# A minibinder against a treble-clef zinc finger, change by change

The target is the FBP C-terminal treble-clef zinc-finger from Actinomycetes.

Target sequence: MEPLTERQVRRSFINCSQGEARALTLPKDFDALDRAELELLGWRDPKAPLRGYLVVEGDGGALGIAVRAADTRMSGRITAMCLLCQTSQSGDAVSLFTARRTGAAGRNGNTVGTYICADLRCAQRVRTEIPPWLQDRDPAEVVAERVAELRERVRGFVDAVRG

Starting binder sequence: GEYIEIYKAKFDKKDIDKAAEELVKEVKKNGFDGLVEEVKEIMEGLKNINYPGKHVFKYDDEKYSAVLIAIYDEKTGTIDLEVTMLKKN

In silico complex, binder last:
């Protein structure tokens, strides 16, 4: 699959203005990422720490979601689950992210919010952090399963943003 | 010790403060007073969740283990909450 270009990423957003999509800052490692192999491109804006972005390949092309991290922290003594990749992490390694809904709901300020990996690097995490109980399985099969599950959950999140 | 179902309820998300008060009462009644602040923190976080699905929070230390599972149904605006706890030794 061809890697997503900067132009394709900026044109993919469904829940922010064209001006916001043009102004957002790509990750510093954008050119170094193996984007053709990633099913989800996620990052925090280097210039706006509470802003983040998720881009997934949909049936009609790339679909981008702008998100905002809440300032609040959950105690590191609590374990919380990222809803997208379903890894359990310390509470300070996940963040509450909100995404403005599309259409009239979004113009009225309605959002979709849930806990997601604070770095938004779920796609990298499922590829590099093989759970200990799966270490004796074929790594390619484990990664493929986890990538497919992540894709489905991200698509569900996109659907919730669309209403 | 053994795992105890401390609380199981389905409620409208707008009533979460009332559910939190009820949960704290059950936590204390069953001898888990040391978890009250963590329970309050989790319930406060749930106010901000409006994405459907299963949300899991856990706590574990030398005295206690706890699992809180919240299932949010966006169509009805309700949370189905289940809390289980274990007192160790």
């Amino acid at each position: 699959m061809e890697p997503l270009t900067e132009r394709q990423v900026r044109r993919s957003f469904i829940n922010c203005s064209q001006g916001e999509a043009r102004a957002l800052t790509l990750p510093k490692d954008f050119d170094a990422l193996d984007r053709a192999e990633l099913e989800l491109l996620g990052w925090r804006d280097p210039k706006a720490p509470l802003r983040g972005y998720l881009v997934v390949e949909g049936d009609g092309g790339a679909l981008g979601i702008a998100v905002r991290a809440a300032d609040t922290r959950m105690s590191g003594r609590i374990t919380a689950m990222c809803l997208l990749c379903q890894t359990s992490q310390s509470g300070d390694a996940v963040s509450l992210f909100t995404a403005r809904r599309t259409g009239a709901a979004g113009r009225n300020g309605n959002t979709v919010g849930t806990y997601i990996c604070a770095d938004l690097r779920c796609a990298q995490r499922v590829r590099t952090e093989i759970p200990p109980w799966l270490q004796d399985r074929d790594p390619a099969e484990v990664v493929a399963e986890r990538v497919a599950e992540l894709r489905e959950r991200v698509r569900g999140f996109v659907d919730a943003v669309r209403g | 010790g053994e795992y105890i179902e401390i609380y199981k309820a389905k409620f409208d998300k707008k009533d979460i403060d009332k559910a939190a008060e009820e949960l704290v009462k059950e936590v204390k009644k069953n001898g888990f007073d040391g978890l009250v602040e963590e329970v309050k923190e989790i319930m406060e976080g749930l106010k901000n969740i409006n994405y459907p699905g299963k949300h899991v929070f856990k706590y574990d230390d030398e005295k206690y283990s706890a699992v809180l599972i919240a299932i949010y149904d966006e169509k009805t605006g309700t949370i189905d909450l289940e809390v289980t706890m274990l007192k160790k030794n």

Every structure and every binding outcome described here was computed, not measured in a laboratory.

## Strand 2 and the loop after it

The first variant carries F to Q at position 57 of the binder. Scored against the starting design, it gets a predicted verdict of loss, and a large one. F57 sits in the binder's strand 2, where its aromatic ring lies against M74, I78, A80 and Y115 of the target. With Q57, the model can no longer place the side chain with confidence, so no replacement contacts can be relied on. A likely reason is polarity: glutamine's amide is a poor match for a mostly nonpolar patch that phenylalanine covers well. F57 stays.

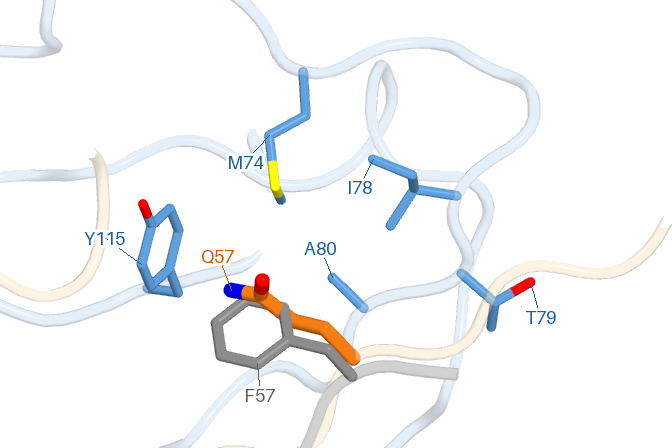
F to Q at position 57, with the old side chain in gray, the new one in orange and target residues M74, I78, T79, A80 and Y115 in blue. Dashes in these pictures mark polar contacts in a single prediction; the text counts only contacts that most of the models share.

Next comes D to W at position 61, in the loop that follows strand 2. The predicted call is that it does nothing noticeable to binding. In the running best, which is still the starting design, D61 forms a salt bridge with the target's R77. W61 gives up that charge pairing but rests its large aromatic surface against the same arginine. One plausible reading is that the two kinds of contact roughly offset each other, since an arginine side chain can pair with an acid or lie against an aromatic ring. The change is not carried forward.

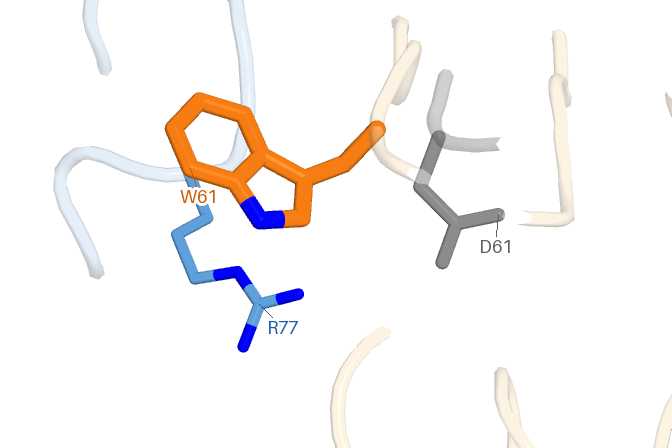
D to W at position 61, with target residue R77.

## Helix 2

In helix 2, the next variant has I to L at position 42. The model says this weakens the interface with the target, by a plain margin. I42 makes nonpolar contact with the target's I78, and L42 still does. What differs is the neighborhood: E38 loses its contact with I78, and E41 loses its contacts with M74 and S75. Isoleucine and leucine are equally greasy and nearly equal in size, so the difference probably lies in shape, with the branch in a different place along the side chain. I42 stays.

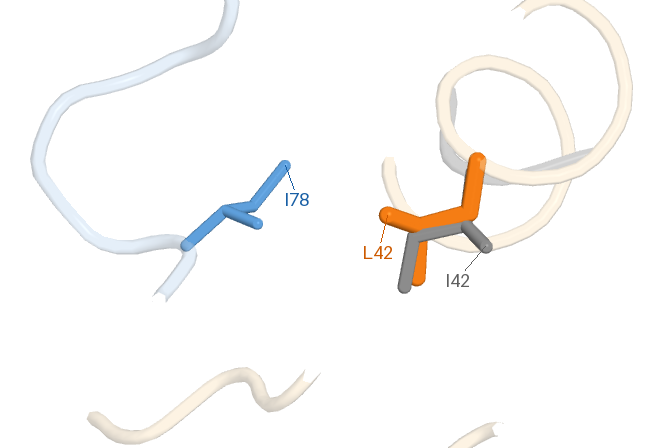
I to L at position 42, with target residue I78.

One helical turn earlier is position 38, where the change is E to W. In comparison to the running best, the binder carrying it shows a large predicted loss of affinity for the target. E38 does two jobs: it forms a salt bridge with R77 and lies against I78. The model cannot settle on a position for W38, so neither contact is dependably replaced. The loss probably reflects the missing negative charge opposite R77, along with the difficulty of fitting a much bulkier side chain. E38 stays.

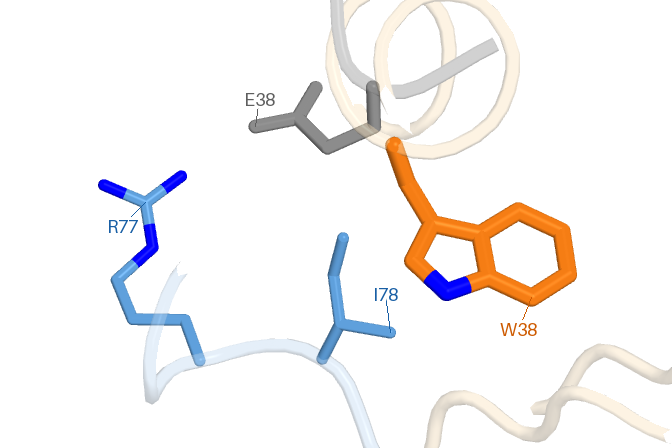
E to W at position 38, with target residues R77 and I78.

## Strand 2 again

Back in strand 2, position 58 goes from K to M. Scored, the variant earns a predicted verdict of neutral. K58 meets the target through its backbone, which hydrogen-bonds with the backbone of T79. M58 keeps that bond and adds side-chain contact with T79. Because the backbone pairing does not depend on which side chain is present, it is unsurprising that the swap matters little; the extra contact brings no visible benefit. K58 stays.

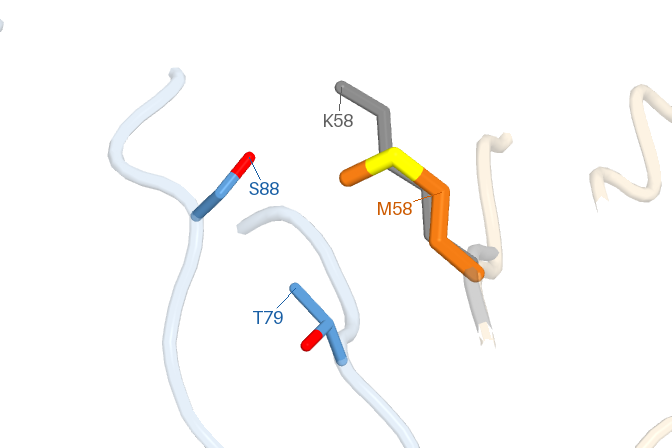
K to M at position 58, with target residues T79 and S88.

Position 57 returns, this time with F to M. The predicted call is that it reduces binding, again by a large amount. Methionine, unlike glutamine, is nonpolar, so this variant asks whether any greasy side chain will serve. M57 still touches M74 and A80 but loses I78 and Y115, and elsewhere E38 loses its salt bridge with R77. Taken with the glutamine result, this suggests that the site needs the broad, rigid ring of phenylalanine and not merely a nonpolar side chain. The lost salt bridge may add to the damage. F57 stays.

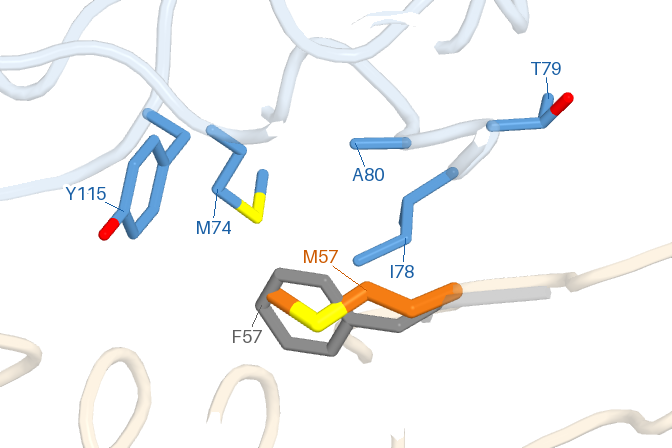
F to M at position 57, with target residues M74, I78, T79, A80 and Y115.

## The loops at positions 74 and 49

Position 74 lies in a binder loop far along the chain from strand 2, and here E becomes P. The model says this leaves the interface with the target about as strong as before. E74 forms a salt bridge with the target's R101; P74 has no lasting contact with the target at all. E41 also loses its contact with I78, and Y51 its contact with L83. That such losses cost so little suggests that the salt bridge contributes little, as can happen when charges are exposed to water. E74 stays.

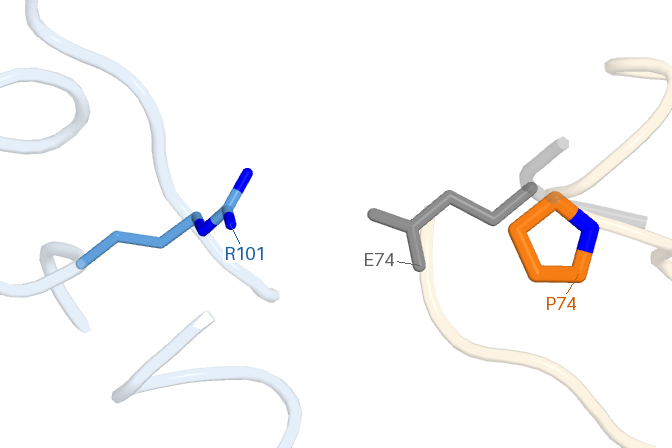
E to P at position 74, with target residue R101.

The loop after helix 2 holds position 49, where I becomes H. In comparison to the running best, this binder shows no clear change in predicted affinity for the target. I49 makes nonpolar contact with Y115. H49 keeps Y115, adds T114, and hydrogen-bonds through its side chain to the backbone of G113. Nearby, the backbone of L46 gains a hydrogen bond to Y115, and H55 now touches Y115 too. Against these gains, E41 loses its contacts with M74, S75 and I78. Gains and losses may simply cancel. I49 stays.

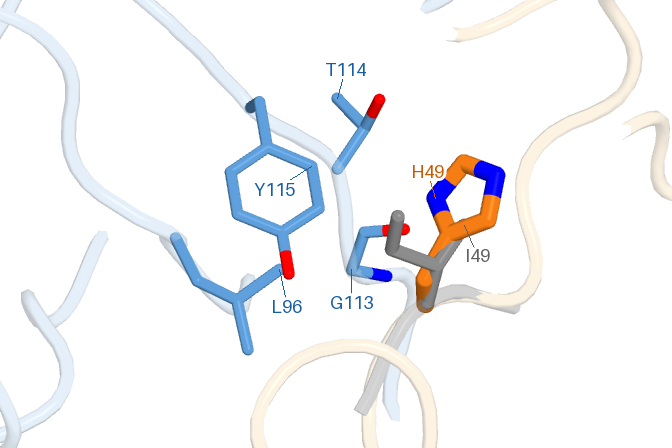
I to H at position 49, with target residues L96, G113, T114 and Y115.

Position 74 comes up again, now with E to Y. Scored, the variant draws a predicted verdict of loss, plain but not large. The salt bridge with R101 gives way to a hydrogen bond with the same residue. Losing the charge cannot be the whole explanation, because proline at this position also lost it and was predicted to be neutral. The contacts do not show what makes tyrosine worse. E74 stays.

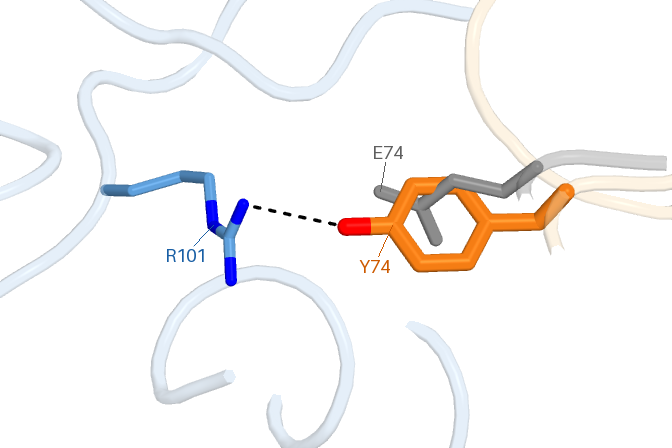
E to Y at position 74, with target residue R101.

## The end of helix 2 and the end of strand 2

Near the end of helix 2, N becomes L at position 48. The predicted call is that this reduces binding, by a plain margin. N48 lies against the target's L96, and so does L48. On paper, leucine against leucine looks like the better match, yet the prediction goes the other way. The listed contacts do not explain why; perhaps asparagine's polar group matters to its surroundings in a way they miss. N48 stays.

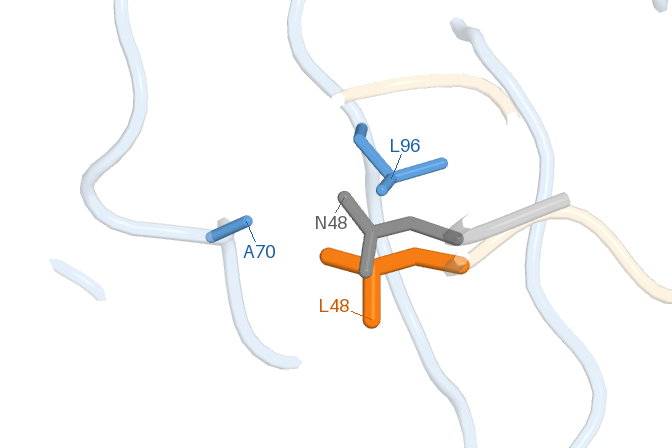
N to L at position 48, with target residues A70 and L96.

At position 59, toward the end of strand 2, Y becomes V. The model says this strengthens the interface with the target, by a plain margin. Y59 lies against R77 and hydrogen-bonds to it. V59 drops both contacts and touches I78 instead. The probable reason is that a compact, nonpolar side chain suits I78, and that this is worth more than the tyrosine's polar contact with R77. V59 is carried forward, so the running best is now the starting design with Y59V.

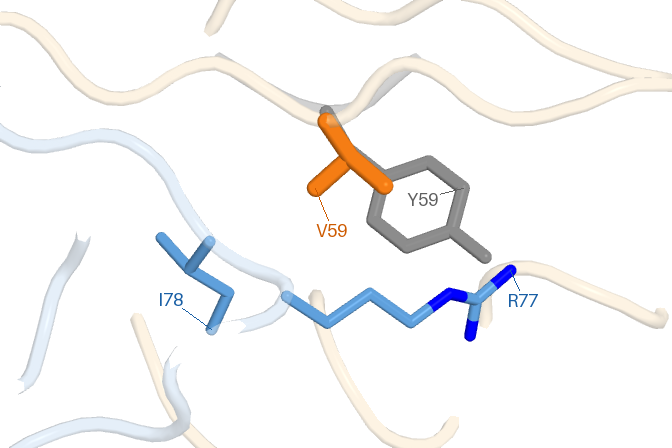
Y to V at position 59, with target residues R77 and I78.

## The middle of helix 2

With V59 in place, the next variant changes E to Q at position 41. In comparison to the running best, it shows no real change in predicted affinity for the target. E41 touches M74, S75 and I78, and its side chain hydrogen-bonds to the backbone of S75. Q41 keeps that hydrogen bond and the contact with I78, but not the contacts with M74 and S75. Glutamine is close to glutamate in size and can still hydrogen-bond, so the negative charge itself seems to matter little here. E41 stays.

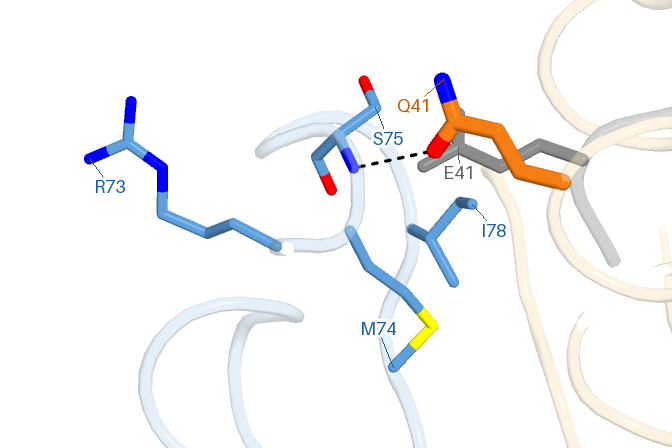
E to Q at position 41, with target residues R73, M74, S75 and I78.

One turn further along the helix, G becomes Y at position 45. Scored, this variant receives a predicted verdict of gain, again a plain one. G45 has no side chain to offer and makes only marginal contact with Y115. Y45 lies against M74 and Y115, its side chain hydrogen-bonds to the backbone of S75, and its own backbone hydrogen-bonds to Y115. N48 also gains a hydrogen bond to Y115, and Y51 one to the backbone of G156. E38 loses contact with I78, and E41 with M74 and S75. The likely benefit is that a large aromatic side chain with a polar hydroxyl fills a spot that glycine left almost unused. Y45 is carried forward, and the running best now has both V59 and Y45.

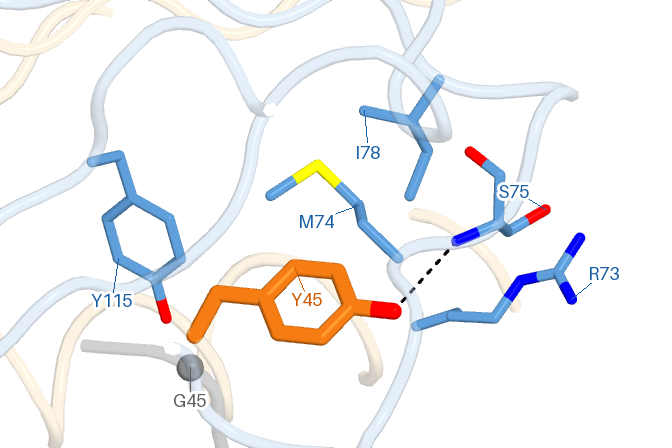
G to Y at position 45, with target residues R73, M74, S75, I78 and Y115.

## Loops and strand 1

On this new background, E becomes D at position 74. The predicted call is that it does nothing appreciable to binding. In the running best, E74 now makes only slight contact with R101, and the shorter D74 makes none that lasts. With so little contact to lose, a neutral result is reasonable. E74 stays.

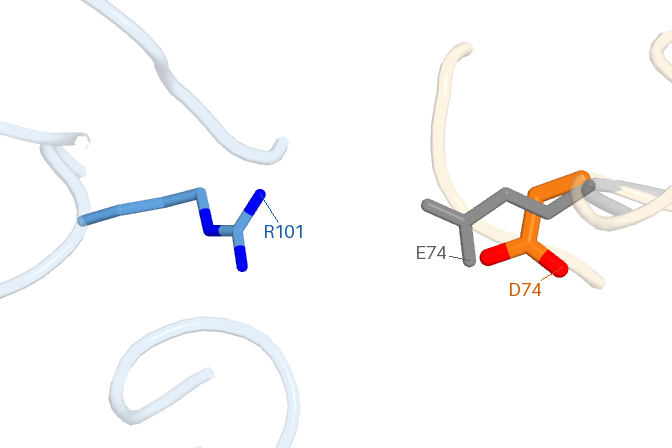
E to D at position 74, with target residue R101.

In strand 1, K becomes I at position 10. The model says this leaves the interface with the target essentially intact. Neither K10 nor I10 has a lasting contact with the target, so there is little direct route by which the swap could affect binding. K10 stays.

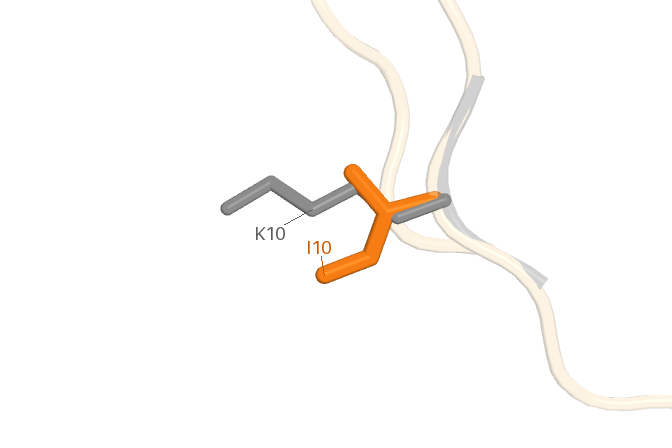
K to I at position 10, where no target residue is close enough to be drawn.

Position 51, in the loop after helix 2, changes from Y to S. In comparison to the running best, the binder carrying it shows a plain loss of predicted affinity for the target. Y51 reaches L83, V112, T114, G156, F157 and A160, and its side chain hydrogen-bonds to the backbone of G156 and F157. S51 is left with contact to T114 and a backbone-to-backbone hydrogen bond with G113. Serine is probably just too small to replace the tyrosine's broad aromatic surface. Y51 stays.

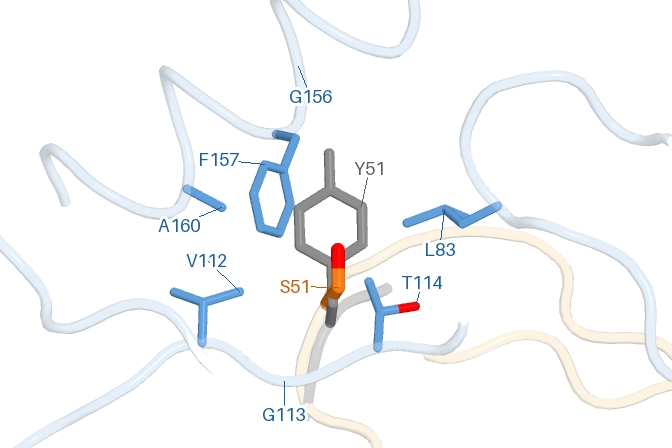
Y to S at position 51, with target residues L83, V112, G113, T114, G156, F157 and A160.

## The whole interface

The best design overall is the starting binder with two changes, Y59V and G45Y. Its predicted binding is far better than the start's, and its modelled interface is confident.

Final binder sequence: GEYIEIYKAKFDKKDIDKAAEELVKEVKKNGFDGLVEEVKEIMEYLKNINYPGKHVFKVDDEKYSAVLIAIYDEKTGTIDLEVTMLKKN

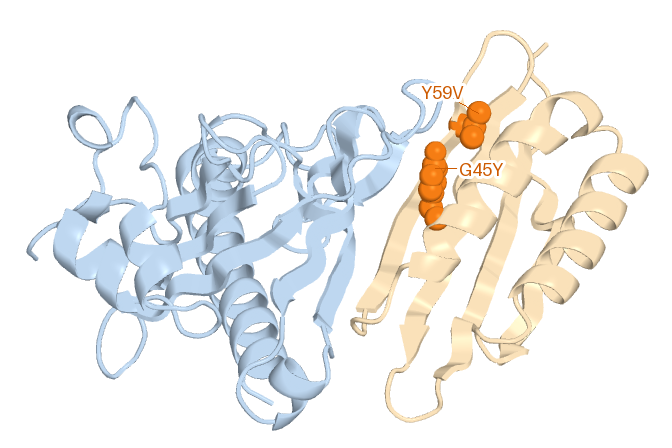
The whole final complex, with the target in pale blue, the binder in pale orange and the side chains that differ from the start as orange spheres.

## What this target wants from a binder

The predictions favor a nonpolar and aromatic core around M74, I78, A80 and Y115. Position 57 calls for phenylalanine: a polar replacement and a flexible nonpolar one both fail badly. Position 42 favors isoleucine over even its close relative leucine, and position 59 favors a compact valine over tyrosine. At position 45, a tyrosine is predicted to make good use of space beside M74, S75 and Y115. At position 51, a large tyrosine is favored for spanning the surface from L83 to A160.

Polar groups earn their place selectively. Glutamate at position 38, paired with R77, is worth keeping, although only tryptophan was tried in its stead. Asparagine at position 48 is favored over leucine, for reasons the contacts leave open. By contrast, the charges at positions 41, 61 and 74 look replaceable, since at least one uncharged substitute at each is predicted to be neutral. Tyrosine at position 74 is still best avoided.

Positions 10, 49 and 58 tolerate the single change tried at each, so they may offer some freedom. The broader caution is that added contacts do not guarantee a better prediction, and that a contact kept on paper, as with leucine at 42 or 48, can still accompany a loss.